One phenylalanine stood out at this site. It sat on a target helix, with a tryptophan, a leucine and a tyrosine from the binder gathered around it. The target was a cyclic nucleotide-binding domain-containing protein from Calditrichota, and our 67-residue minibinder met it mainly through its first strand, a loop and a helix.

The target had this sequence: MFQITEVLKKVPFFQALDQEAIHYVVDKLKYKAYQKEEVICHAGDPGDKMFIIINGQVKVAVYSPDNEENVIAHLGSGDHFGEMALLTGEPRSASVITTQAAEMFILDKTNFDEVIDRYPSITLSMGKVMSRRLRRILQKTSGTKARVTAVTGSLTDRSLADILKFCEINYLNGTLKLSQNGSTGIFEYERGELRQVQLGELPEDQALDEMLGWQNGMFSIEPYALEMDGLNGSVPTFEVETETAPEPQPDAPAETPDLDNILVVNNSVVVQKMLERALTQNRWDVHIVNTSEKAHHLAQLRKPGLIISGTKLPDGSGVDLLKELRRHSNAPFLFLTEDRNKALIQSQVKNYGNVFFTDSQAIPDILRTVQEIREQFGQ

The binder started as: GYETWNITHVFETTDEKGNVTEHEVTVENKIPKDSKYEPHLYFILLSALINKVAEVIIKIIKKRKKK

In silico complex, binder last:
């Protein structure tokens, strides 16, 4: 079993998965061997399974009405196919035929759905495989030079906040451009983190505020490379410390906190601006900083009654910030968590009181949690 | 309801005479709003793009062989 997982880690499809995830997927795989020139899938067939090539080669082909074969891809060890029918429900778009004897792992739709629900990061690995496939196709024509890949759509259908979340969850390494009435806004991303916002000569904060108000126009997401995932097949890591040992407790029970005095600690300009906008609408006194050092300094100076912190900061972790602040304060502390990291953060801070966690980093979820905290303190 | 997402790839080819031709391949995708496929949307768009680009490349190769 350990030898199978070591072999599977060499397959790009599994490179983003840890040992536990690989074992989970392996239990759901079936195996089949194919002879040379065997048709695996016919175009137009209903698709109810995907395939992962262990060894051998296949060709992906479409046939014209006069039976002329057009081979659009050759796939070998580590490649996968057949997944699009599972995701879209549409018939197979091409035929797949072995060009060598081949061995494959097979994942049916039910198990595929369970795997991607439990490990959503697997689609990032699939995207890397598909990006590599596109690169190979482009290289087949001499003198080919890629210029632009762009995902475009309308702001009428999807808000800027949703588009920014899309860029974040797909780990965009590139730009997002917005256009409305001849104005063009530019958002620079590095591995899903928004680094810069520009609209004409406006200050960054004003540029973001202006564009957040746009209700029409077009967007264009332009990765620098064909793959959006800037990670080398890695899921963002979290650190598990051995410090389930008791941590220092606050010196005194907190009085009723001033929940209207809010300190926000977050490195994302988008999250900062959206939180500031949402929280200020409730007439709360909001101060925003982007580092743990600034947060520590401002917390001592202003003594906030509520602290809202990201889990990862440029100069440390939100967990470390909590530990430092608890030396002097028992103010409610809200981590901006999501499904993938909530349990880990909770385990790291289980010995601390007045600690809270969001279900997601969407503004409505953050506001709901803030309101729950206020209700708990009689507000 | 549904929303439209397009994915576009622009690339250049240079023929044996040095002539540069720009190719633009766009695939329109209509996605149901609040789709359970939202976490996988980029993968869906990319896969649709790849199939269309392959068709264009095949046509270019066949056109060069006829000359």
């Amino acid at each position: 079993m350990f030898q199978i997982t070591e072999v599977l880690k060499k397959v790009p499809f599994f490179q983003a998965l840890d040992q536990e995830a690989i074992h989970y997927v392996v239990d759901k795989l079936k195996y089949k061997a194919y002879q040379k020139e065997e048709v695996i899938c016919h175009a137009g067939d209903p698709g109810d399974k995907m395939f992962i090539i262990i060894n051998g080669q296949v060709k992906v082909a479409v046939y014209s009405p006069d039976n002329e074969e057009n081979v659009i891809a050759h796939l070998g060890s580590g490649d996968h196919f057949g997944e699009m029918a599972l995701l879209t429900g549409e018939p197979r778009s091409a035929s797949v035929i072995t060009t060598q004897a081949a061995e494959m792992f097979i994942l049916d739709k039910t198990n595929f759905d369970e795997v991607i629900d439990r490990y959503p990061s697997i689609t990032l690995s699939m995207g890397k495989v598909m990006s590599r496939r596109l690169r190979r196709i482009l290289q087949k024509t001499s003198g080919t030079k890629a210029r632009v890949t762009a995902v475009t759509g309308s702001l009428t259908d999807r808000s800027l906040a949703d588009i920014l979340k899309f860029c974040e969850i797909n780990y965009l390494n590139g730009t997002l451009k917005l256009s409305q009435n001849g104005s063009t806004g530019i958002f620079e991303y590095e591995r899903g983190e928004l680094r810069q916002v520009q609209l004409g000569e406006l200050p960054e904060d004003q540029a973001l505020d202006e564009m957040l108000g746009w209700q029409n126009g077009m967007f264009s997401i332009e990765p620098y490379a064909l793959e959006m995932d800037g990670l080398n097949g890695s899921v963002p890591t979290f650190e598990v410390e051995t410090e389930t040992a008791p941590e220092p407790q606050p010196d005194a029970p907190a009085e009723t906190p001033d929940l209207d005095n809010i300190l926000v600690v977050n490195n994302s300009v988008v999250v900062q601006k959206m939180l500031e906008r949402a929280l200020t609408q409730n007439r709360w006194d909001v101060h925003i900083v982007n580092t743990s050092e600034k947060a520590h300094h401002l917390a001592q100076l202003r003594k906030p009654g509520l602290i809202i912190s990201g889990t990862k900061l440029p100069d440390g972790s939100g967990v470390d910030l909590l530990k430092e602040l608890r030396r002097h304060s028992n103010a409610p502390f809200l981590f901006l968590t999501e499904d993938r990291n909530k349990a880990l953060i909770q385990s790291q801070v289980k010995n601390y009181g007045n600690v809270f966690f969001t279900d997601s980093q969407a503004i409505p979820d953050i506001l709901r949690t803030v309101q729950e905290i206020r209700e708990q303190f009689g507000q | 309801g549904y929303e439209t997402w397009n994915i576009t790839h622009v690339f250049e080819t240079t023929d044996e005479k040095g002539n540069v031709t720009e190719h633009e391949v766009t695939v329109e995708n209509k996605i149901p709003k609040d789709s359970k496929y939202e976490p996988h949307l980029y993968f869906i768009l990319l896969s649709a793009l790849i199939n269309k680009v392959a068709e264009v490349i095949i046509k270019i190769i066949k056109k060069r062989k006829k000359k």

Every structure and binding effect that follows was computed, and none was measured. Each step made one or more substitutions in the template, meaning the best binder so far.

We began with T13→V in the binder's first strand, and predicted binding was essentially unchanged. Threonine had only grazed the target's T141, G143 and T144, and the similarly sized valine still brushed both threonines. The hydroxyl apparently mattered little, and the starting design remained the template.

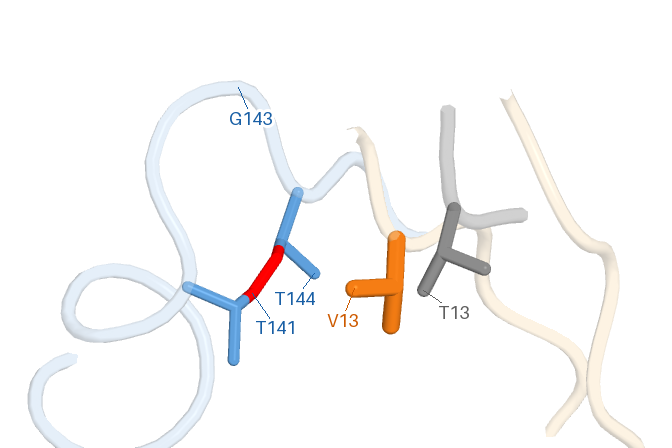
T13→V near target T141, G143 and T144, with the old side chain gray, the new one orange and target residues blue. Throughout, dashed lines are the polar contacts of just the one model drawn; the description keeps to bonds found in a majority of the models.

The next step combined Y42→I, S47→F and N51→H in the helix, and the variant was predicted to bind more weakly. Y42 had rested against the target's V151, F166 and M228; isoleucine kept only M228 of these and picked up N170. F47 kept target M84 and added M130, while H51 turned glancing contacts into packing with target I72 and a hydrogen bond to S93. Losing the ring at 42 may have outweighed those gains, though no substitution was isolated. All three were dropped.

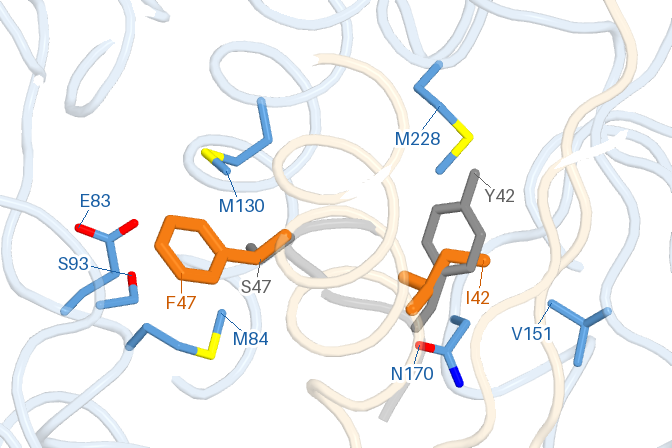
Y42→I and S47→F among target M84, M130, V151, N170 and M228.

With E12→L, back in the strand, predicted binding was stronger. Leucine preserved the backbone hydrogen bond to target K145 and the packing against R147, but gave up the salt bridge to that arginine. Farther off, binder E38 switched its salt bridge from target R158 to K165. These contacts did not clearly explain the gain. The variant became the template.

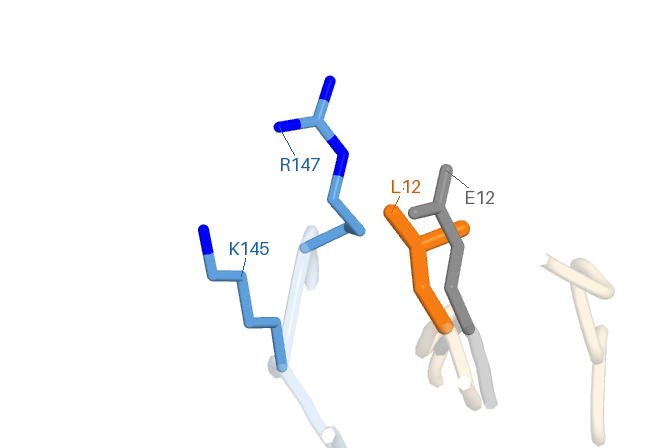
E12→L beside target K145 and R147.

Y37→Q, in the binder's loop, left predicted binding about where it was. Tyrosine had leaned on target L87, whereas glutamine found no lasting partner. That contact seemed dispensable in this setting, but the template kept Y37.

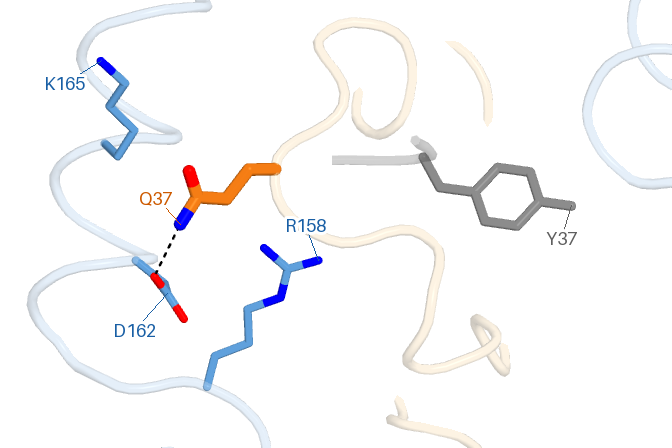
Y37→Q, with the old binder laid onto the new pose and target R158, D162 and K165 drawn.

Then came Y42→F in the helix, with no real change in predicted binding. Removing the hydroxyl cost a hydrogen bond to the backbone of target L226, yet the ring still lay against V151, F166 and M228. This suggested that the ring mattered more than its hydroxyl. Tyrosine stayed.

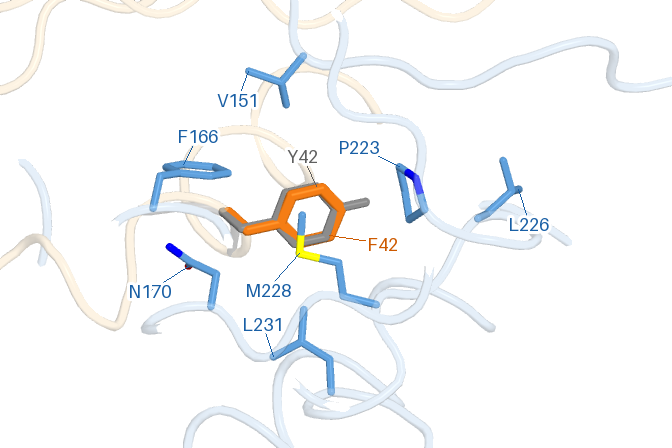
Y42→F among target V151, F166, N170, P223, L226 and M228.

The strand variant V10→E was predicted to bind about as tightly as the template. Glutamate lost valine's packing against target R147 but kept the backbone hydrogen bonds to R147 and V148. Strands pair through their main chains, which probably explained why such a different side chain was tolerated. It was not carried forward.

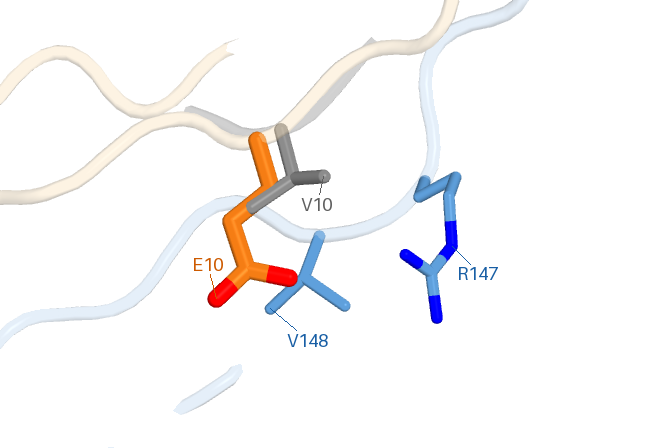
V10→E alongside target R147 and V148.

Another step joined Y37→N in the loop with I50→L and E55→W in the helix, and predicted binding held level. Asparagine let go of target L87, as glutamine had. L50 retained target M130 and L134 and reached R133 and I137, while W55 added target N70 to the existing contact with V62. The effects may have been small or may have cancelled, and the template was left alone.

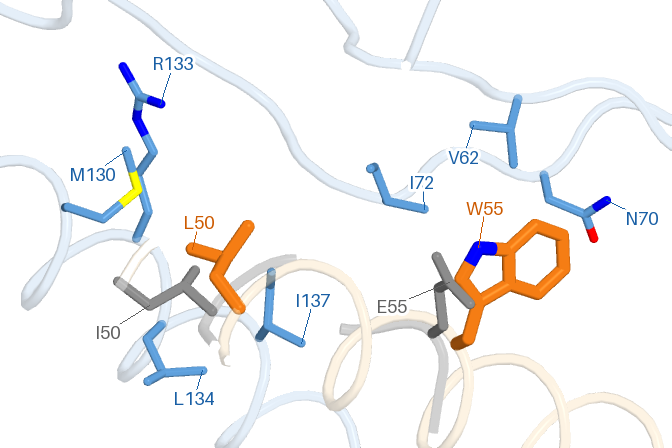
I50→L and E55→W with target V62, N70, M130, R133, L134 and I137.

When W5→K in the first strand, P32→N in the second and I50→N in the helix came together, predicted binding was far weaker. The complex could not be modelled reliably, so only the old contacts offered clues. W5 had nestled among the target's V151, R158, F166 and F219, and I50 against M130 and L134; P32 had no consistent partner. Putting charged or polar groups into two largely hydrophobic patches was a plausible cause, although losing proline might also have affected the fold. The variant was discarded.

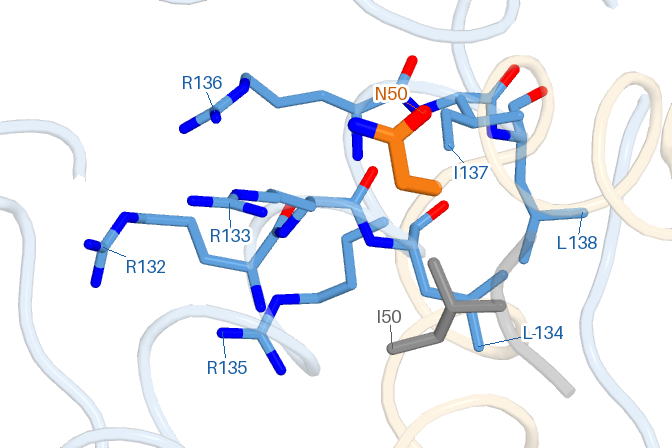
I50→N, with the variant laid onto the earlier design's pose beside target residues R132 through L138.

E38→F, in the loop, gave a design predicted to bind more tightly. Glutamate had formed a salt bridge with target K165 and a backbone hydrogen bond to N170. Phenylalanine instead settled against target R158 and F166, the phenylalanine we met at the outset. An aromatic ring can cover both another ring and the long side chain of an arginine, which likely suited this patch better than a charge did. F38 entered the template.

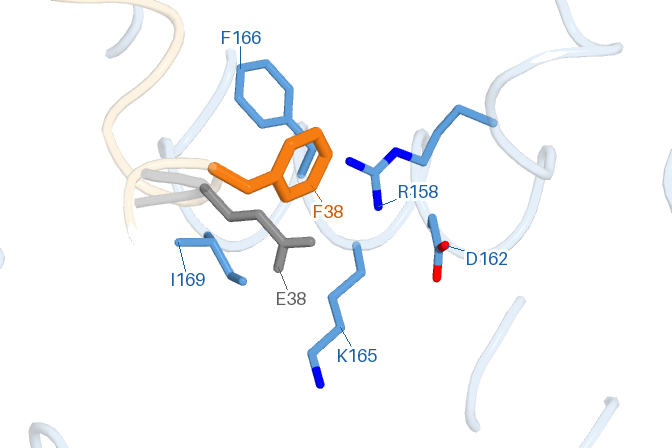
E38→F near target R158, D162, K165, F166 and I169.

After A48→K in the helix, predicted binding was stronger again. Alanine had made no persistent contact with the target. Lysine reached across to lie against target M84 and form a salt bridge with E90. Both its hydrocarbon stem and its charged tip thus found partners, a likely source of the gain, and K48 was kept.

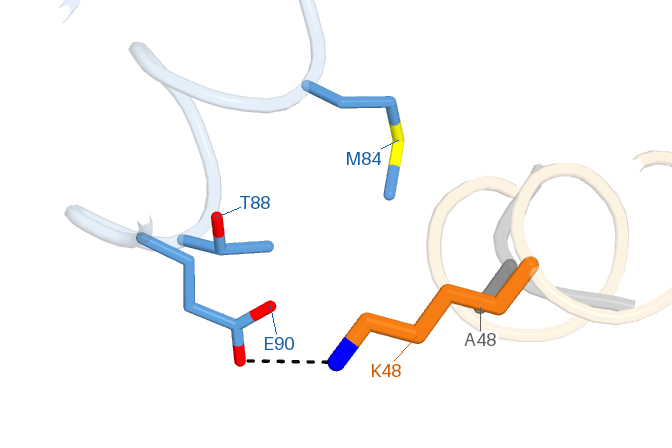
A48→K with target M84, T88 and E90.

The following step made N6→Y and L12→E in the strand and I57→V in the helix, and this variant was predicted to bind more tightly. Y6 maintained the backbone hydrogen bond to target T152, E12 restored the salt bridge with target R147, and the smaller V57 still touched target I137. It would have been easy to credit the salt bridge, but removing it had earlier improved the prediction. The benefit could not be assigned to any one substitution, and all three passed into the template.

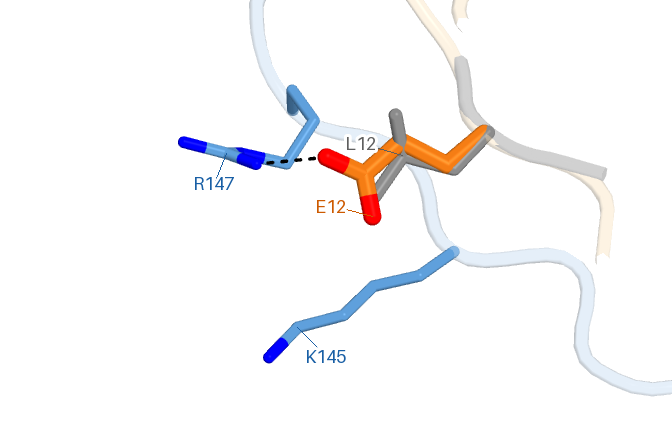
L12→E beside target K145 and R147.

F11→L in the strand, F38→M in the loop and L46→I in the helix together made predicted binding weaker. F11 had pressed against target L138, which leucine scarcely reached. M38 held on to target R158 but lost F166, while position 46 touched target L226 either way. The two missing rings were the natural suspects, though their shares could not be separated. The template stood.

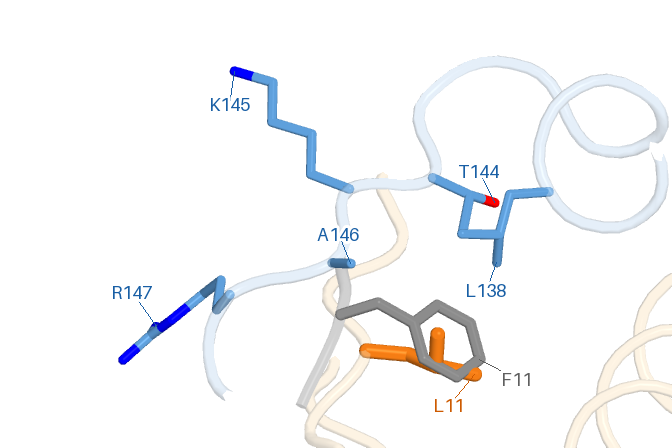
F11→L among target L138, T144, K145, A146 and R147.

With I7→T alone, in the strand, the binder was predicted to bind more weakly. Isoleucine had spanned target T149 and V151, whereas threonine reached only V151. Nearby, binder W5 lost its contact with target I221. A smaller, more polar side chain probably covered this surface less well, so I7 remained.

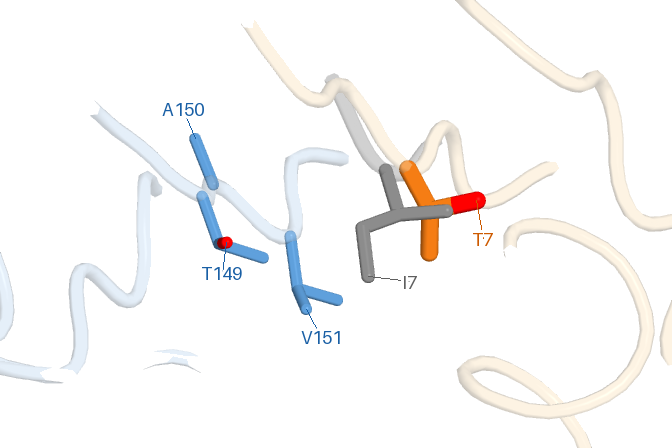
I7→T against target T149, A150 and V151.

N51→D, in the helix, made little difference to predicted binding. Asparagine had rested on target I72, and aspartate only skimmed I72 and S93. Neither that packing nor the new charge appeared to count for much, and N51 was retained.

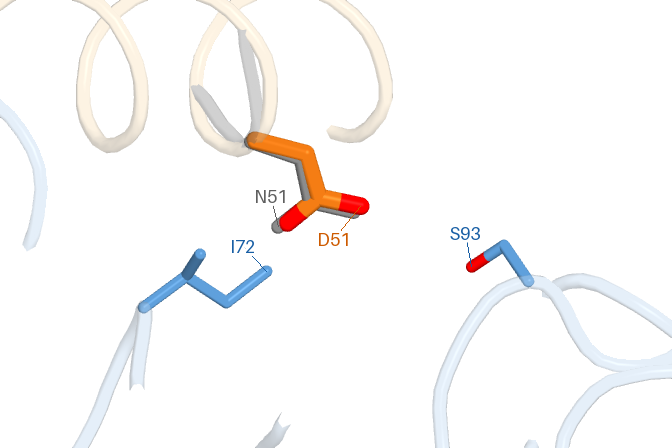
N51→D near target I72 and S93.

For V10→Y in the strand, combined with I44→E and V57→Y in the helix, predicted binding was much weaker. Y10 kept the backbone pairing with target V148 but lost it with R147. I44 had covered target M84, L87 and T88, of which glutamate retained only T88. Y57 left target I137 for K140 and T141. A charge facing a greasy patch, frayed strand pairing and extra bulk could each have contributed, and none of the three was adopted.

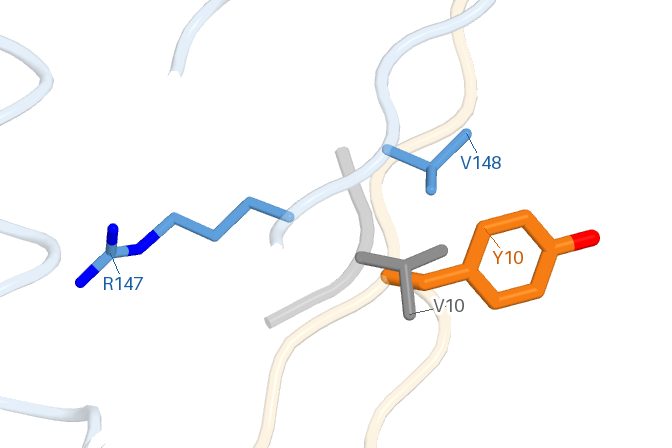
V10→Y alongside target R147 and V148.

F11→D, in the strand, produced a variant predicted to bind more weakly. Aspartate touched target T144 in place of L138, and the binder's neighboring H9 and V10 lost hydrogen bonds to the target's backbone. Leucine at 11 had also drawn away from L138, so the ring plausibly helped to seat this stretch of strand. F11 stayed.

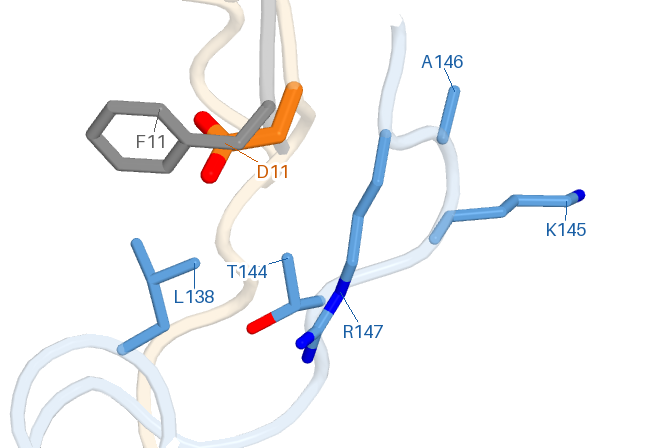
F11→D among target L138, T144, K145, A146 and R147.

The best design overall was therefore the template carrying N6→Y, E38→F, A48→K and I57→V, with position 12 back at its original glutamate. It was predicted to bind far more tightly than the start, and its interface was modelled with confidence.

Its sequence was: GYETWYITHVFETTDEKGNVTEHEVTVENKIPKDSKYFPHLYFILLSKLINKVAEVVIKIIKKRKKK

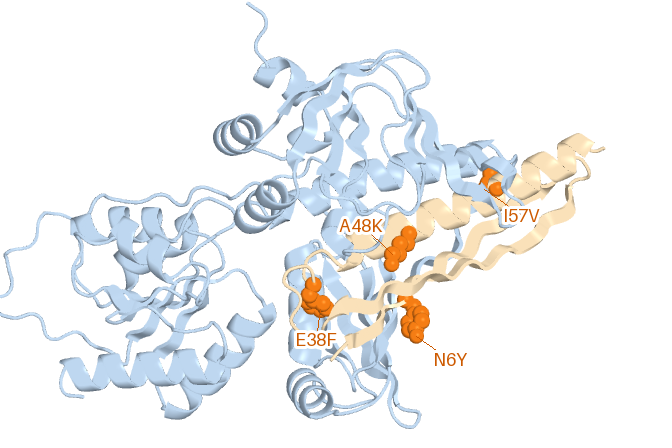
The whole final complex, with the target pale blue, the binder pale orange and side chains that differ from the start as orange spheres.

So what did this target want from a binder? The predictions favored a strand paired by its backbone with the target from K145 to T152 and backed by large hydrophobic side chains: I7 against target V151, F11 against L138 and, on less direct evidence, W5 beside F166. Around that same target phenylalanine they favored an aromatic ring at binder position 38 and probably another at 42, where tyrosine and phenylalanine served about equally.

Along the helix, the favored design placed nonpolar F43, I44 and I50 over the target's M84, L87, M130 and L134, although F43 was never varied, and it gained from a lysine at 48 that reached target E90. Binder positions 13, 37 and 51 tolerated the single substitutions tried, and a salt bridge at 12 brought no clear advantage of its own. The predictions argued against small polar residues at 7 and 11 and, from combined substitutions only, against charged or polar residues at 5, 44 and 50, loss of the rings at 38 and 42, and changes that loosened the strand pairing.